Designing an antibody Fv against dUTP diphosphatase

Target, dUTP diphosphatase: MLIKFQRISAEAVIPSYAHPGDAGMDVFSTEEALIKAGERKNVRTGVKMEMPEGYAALVWDKSGLAAKDGIKTMAGVIDSGYRGEIVIVLVNLSQKDFEIKKGQKIAQMLIQKVERPEIEEAENLNESKRGEGGFGSTGLF

Starting Fv, numbered sequentially along each chain: VH: QVQLVQSGAEVKKPGASVKVSCKAFGYISFMYILHWVRQAPGQGLEWVGWILTEFNLANYAQKFQGRVTMTRDTSISTAYMELSRLRSDDTAVYYCAREDLVKLSFDIWGQGTMVTVSS VL: DIQMTQSPSSVSASVGDRVTIACRASESVFSFLNWYQQRPGKAPQLLIYAADVLESGVPSRFSGSGSGTDFTLTINSLQPEDFATYYCQQSYDSNWTFGGGTKLEIK

All structures and binding effects described here are predictions, and none has been measured.

Round 1. VH His35 grazes target Arg40. True or false: compared with the starting design, the first template, VH H35Q changes predicted binding very little.

Result: False; predicted binding improves, and this variant becomes the template. VH Gln35 still only grazes Arg40, but VH Asn59 gains a hydrogen bond to the target's Gly38 backbone, VH Leu101 meets target Val89, and VL Trp96 settles against Arg40. The benefit therefore seems indirect.

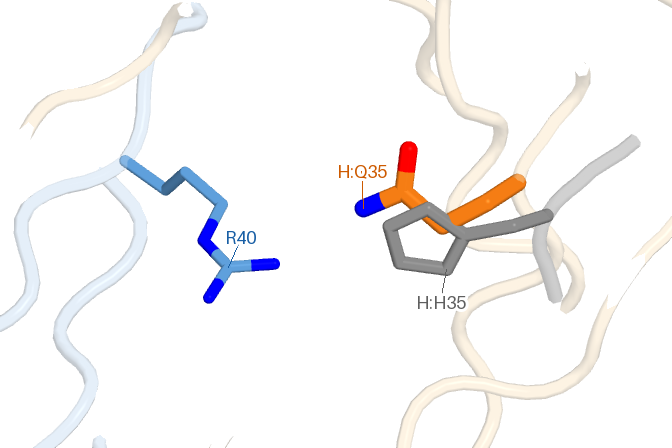
VH H35Q beside target Arg40, with the old side chain gray, the new one orange and the target blue. Throughout, dashed lines are the polar contacts of just the one model drawn; some don't hold up in repeat predictions, and the text doesn't count them.

Round 2. VH Met31 has no stable contact, VH Leu57 rests on target Gly38, and VL Phe30 on target Arg44. Does VH M31N + VH L57A + VL F30Y confer improved recognition?

Result: No, predicted recognition worsens, and the template stays. VH Asn31 skims target Met74 and Ala75, VL Tyr30 keeps Arg44, and VH Ala57 loses Gly38, scarcely reaching target Leu93. Alanine may be too short, though its effect is not isolated.

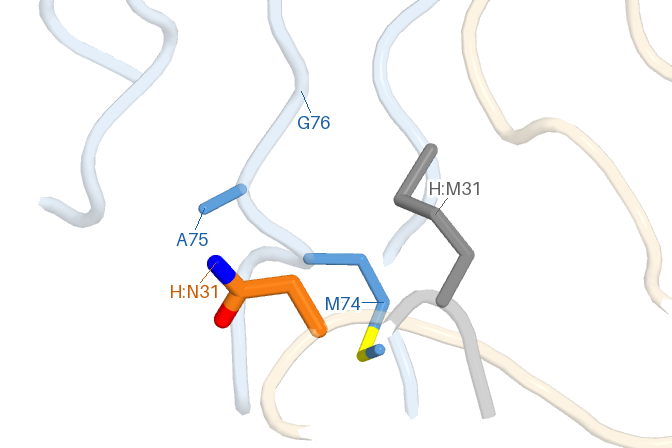
VH M31N with target Met74, Ala75 and Gly76.

Round 3. VH Leu57 lies against target Gly38. Is the VH L57W variant predicted to bind more strongly?

Result: No, it is predicted to bind more weakly and is dropped. VH Trp57 covers target Gly38, Val91 and Leu93, but VH Leu52, Phe55 and Leu101 lose target Val91, Leu93 and Val89, respectively. The bulky ring probably displaces its neighbours.

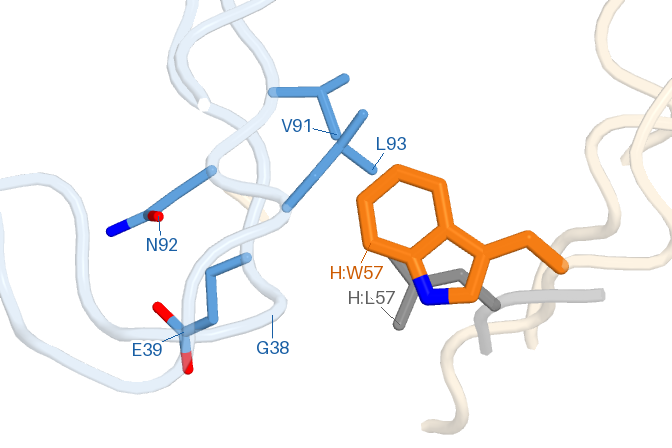
VH L57W with target Gly38, Val91 and Leu93.

Round 4. VH Leu52 contacts target Met74 and Val91, VH Leu57 target Gly38, and VL Phe32 target Arg44 and Val87. What is the effect of VH L52G + VH L57Y + VL F32W on affinity?

Result: Predicted affinity decreases, so the template stands. VH Tyr57 hydrogen-bonds to the Gly38 backbone, and VL Trp32 to target Glu85 while leaving Arg44. VH Gly52 holds nothing steadily, and VH Phe55 again loses target Leu93. Lost nonpolar packing plausibly outweighs the new hydrogen bonds.

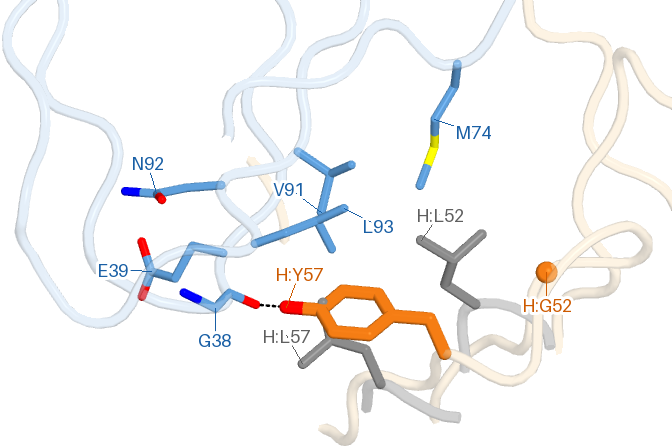
VH L52G + VH L57Y with target Gly38, Met74, Val91 and Leu93.

Round 5. VH Phe30 and Thr53 lack stable contacts, while VL Ser94 hydrogen-bonds to the target's Arg40 backbone. True or false: VH F30L + VH T53I + VL S94D changes predicted binding very little.

Result: True, and the template is retained. Neither new VH residue engages the target. VL Asp94 trades the hydrogen bond for packing against Arg40, perhaps an even exchange.

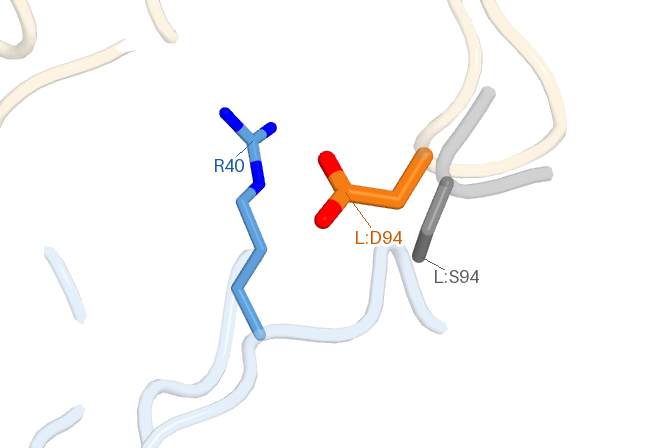
VL S94D with target Arg40.

Round 6. VL Trp96 leans on target Arg40. Does VL W96F confer improved recognition?

Result: No; modelled recognition is essentially unaffected, and tryptophan stays. VL Phe96 also meets Arg40, while VH Met31 picks up target Lys72 and Met74. The smaller aromatic ring apparently suffices.

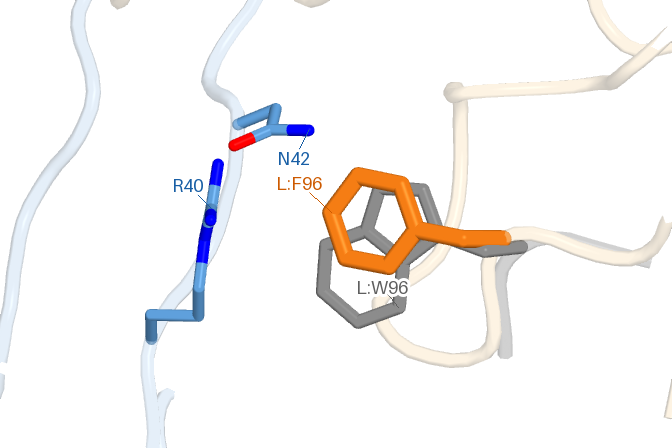
VL W96F with target Arg40 and Asn42.

Round 7. VH Met31 has no regular partner, VH Leu57 touches target Gly38, and VL Phe30 target Arg44. Is VH M31E + VH L57M + VL F30Y predicted to bind more strongly?

Result: No, it appears comparable and is not adopted. VH Met57 adds target Val91 and Leu93, VH Glu31 brushes target Lys72 and Met74, and VL Tyr30 keeps Arg44. The contacts do not explain why the extra packing brings no gain.

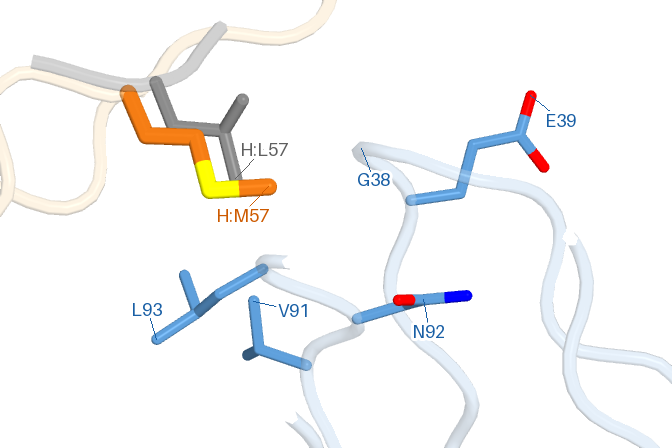
VH L57M with target Gly38, Val91 and Leu93.

Round 8. VH Phe55 contacts target Lys72 and Leu93, VH Val102 target Gly76, Ile78 and Tyr82, and VL Phe32 target Arg44 and Val87. How does VH F55V + VH V102T + VL F32R affect affinity?

Result: Predicted affinity falls sharply, and the variant is discarded. The complex is too uncertain for its contacts to be read. Losing a ring, adding a hydroxyl at a nonpolar patch and placing positive charge near Arg44 could each contribute.

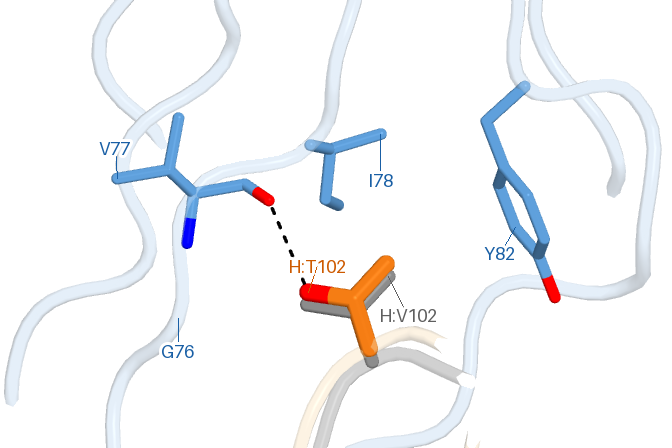
VH V102T with target Gly76, Ile78 and Tyr82.

Round 9. VH Lys103 has no lasting contact, VL Phe30 meets target Arg44, and VL Ser94 hydrogen-bonds to the target's Arg40 backbone. True or false: VH K103R + VL F30Y + VL S94P changes predicted binding very little.

Result: False; predicted binding improves, and all three replacements enter the template. VH Arg103 forms a salt bridge with target Asp79 and lies against target Tyr82. VL Tyr30 keeps Arg44, and VL Pro94 rests on Arg40. Arginine's reach and flat charged group may explain the gain, but it is not tested alone.

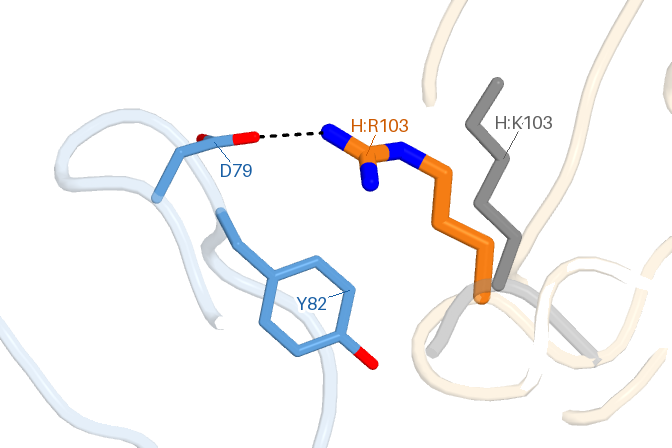
VH K103R with target Asp79 and Tyr82.

Round 10. VH Leu57 touches target Gly38, VL Phe32 target Arg44, Glu85 and Val87, and VL Val53 nothing consistently. Does VH L57M + VL F32L + VL V53L confer improved recognition?

Result: Yes, predicted recognition improves, giving a new template. VH Met57 spans target Gly38, Val91 and Leu93, VL Leu32 keeps Arg44 and Val87, and VL Leu53 skims target Arg83 and Gly84. VL Tyr92 also gains packing against target Glu31. Methionine makes the same contacts without a gain in round 7, so the accompanying replacements probably matter.

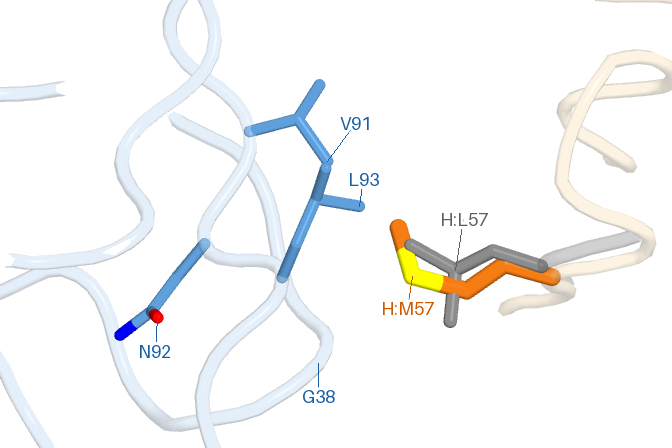
VH L57M with target Gly38, Val91, Asn92 and Leu93.

Round 11. VH Val102 sits against target Gly76, Ile78 and Tyr82, its backbone hydrogen-bonding to Tyr82. VL Tyr92 contacts target Arg44 and hydrogen-bonds to target Glu31 and Asn42, while VL Trp96 now only brushes target Arg40 and Asn42. Is VH V102N + VL Y92S + VL W96G predicted to bind more strongly?

Result: No, weaker binding is predicted, and the template stays. VH Asn102 exchanges its contacts for a hydrogen bond to the target's Val77 backbone, VL Ser92 hardly reaches Asn42, and VL Gly96 loses contact. Reduced packing is the likely cost.

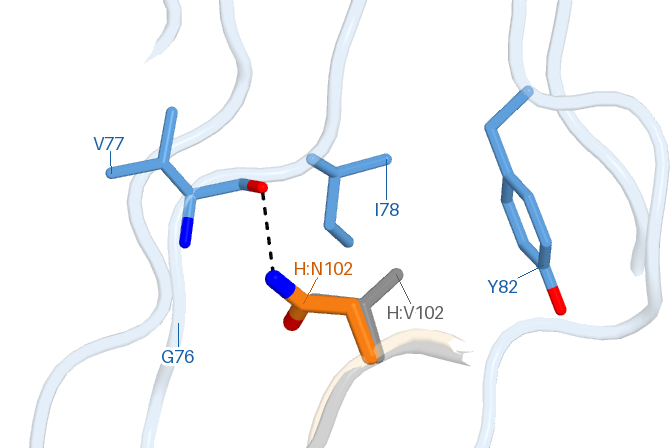
VH V102N with target Gly76, Val77, Ile78 and Tyr82.

Round 12. VH Leu104 contacts target Asn42 and Val87, VL Leu53 skims target Arg83 and Gly84, and the VL Ser91 backbone hydrogen-bonds to Asn42. What does VH L104S + VL L53Q + VL S91T do to affinity?

Result: Computed affinity decreases, and none is kept. VL Gln53 meets Arg83 and VL Thr91 preserves the backbone bond, but VH Ser104 only grazes leucine's partners. VL Tyr92 loses its bond to Asn42, and VL Pro94 leaves target Arg40. Small, polar serine may leave a gap that loosens nearby contacts.

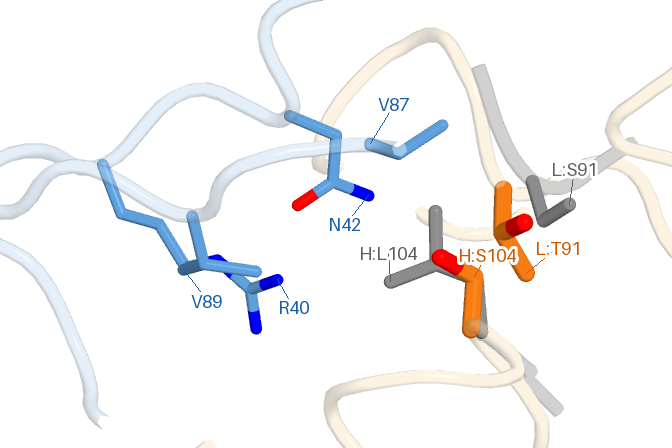
VH L104S + VL S91T with target Arg40, Asn42 and Val87.

Round 13. VH Phe55 rests on target Leu93, VH Leu104 on target Asn42 and Val87, and framework residue VL Tyr49 on target Tyr82. True or false: VH F55Y + VH L104V + VL Y49R changes predicted binding very little.

Result: False; predicted binding deteriorates greatly, and the template stands. VH Tyr55 keeps Leu93, but VH Val104 makes only glancing contacts and VL Arg49 none that persist. VH Val102 stops packing against Tyr82, although VL Leu53 now reaches it. Disruption around both Tyr82 and Asn42 may explain the large loss.

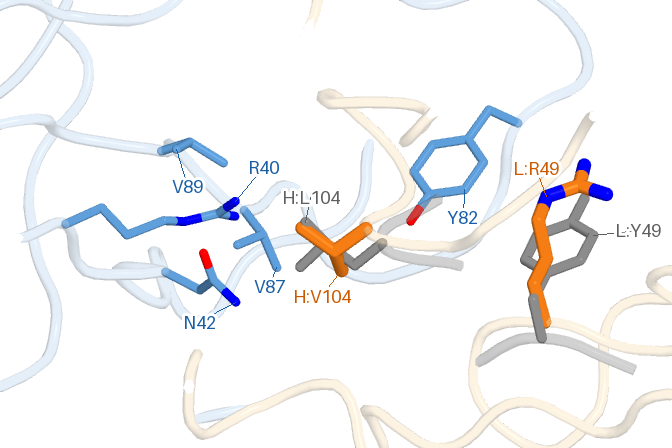
VH L104V + VL Y49R with target Asn42, Tyr82 and Val87.

Round 14. VH Trp50 lies against target Arg40, and VL Tyr30 and Tyr92 against target Arg44, with Tyr92 also hydrogen-bonding to target Glu31 and Asn42. Does VH W50D + VL Y30E + VL Y92N confer improved recognition?

Result: No, predicted recognition worsens, and the variant is dropped. VL Glu30 forms a salt bridge with Arg44, but VH Asp50 scarcely reaches Arg40, and VL Asn92 loses both hydrogen bonds. The new charge pair apparently cannot make up for three aromatic rings.

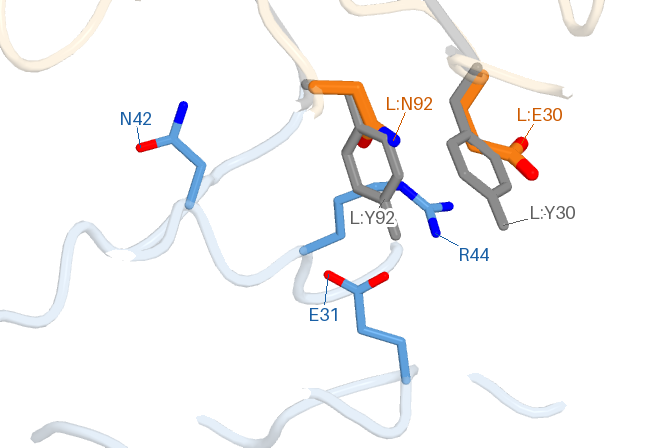
VL Y30E + VL Y92N with target Glu31, Asn42 and Arg44.

The best design is the round 10 template, predicted to bind far better than the start. It carries VH H35Q + L57M + K103R and VL F30Y + F32L + V53L + S94P.

Its sequence: VH: QVQLVQSGAEVKKPGASVKVSCKAFGYISFMYILQWVRQAPGQGLEWVGWILTEFNMANYAQKFQGRVTMTRDTSISTAYMELSRLRSDDTAVYYCAREDLVRLSFDIWGQGTMVTVSS VL: DIQMTQSPSSVSASVGDRVTIACRASESVYSLLNWYQQRPGKAPQLLIYAADLLESGVPSRFSGSGSGTDFTLTINSLQPEDFATYYCQQSYDPNWTFGGGTKLEIK

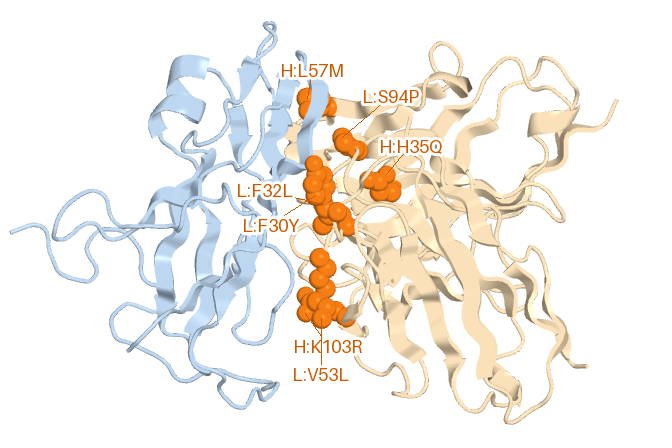
The final complex, with the target pale blue, the binder pale orange and the changed side chains as orange spheres.

In this confidently modelled interface, the predictions favor packing around the target's arginines. VH Ile33, VH Trp50 and VL Pro94 surround Arg40, which forms a salt bridge with VH Glu99, while VL Tyr30, Leu32 and Tyr92 meet Arg44. They favor nonpolar side chains at VH 52, 55, 57 and 101 over target Met74, Val91 and Leu93, leucine at VH 104, and glutamine at VH 35. Target Tyr82 is held by VL Tyr49, VH Val102 and VH Arg103, whose salt bridge is absent from the final model.

The predictions disfavor tryptophan at VH 57. On the less direct evidence of combined replacements, they also disfavor shrinking VH 52, 57 or 104, making VH 102 polar, and trading contacting aromatic rings for small polar or charged side chains.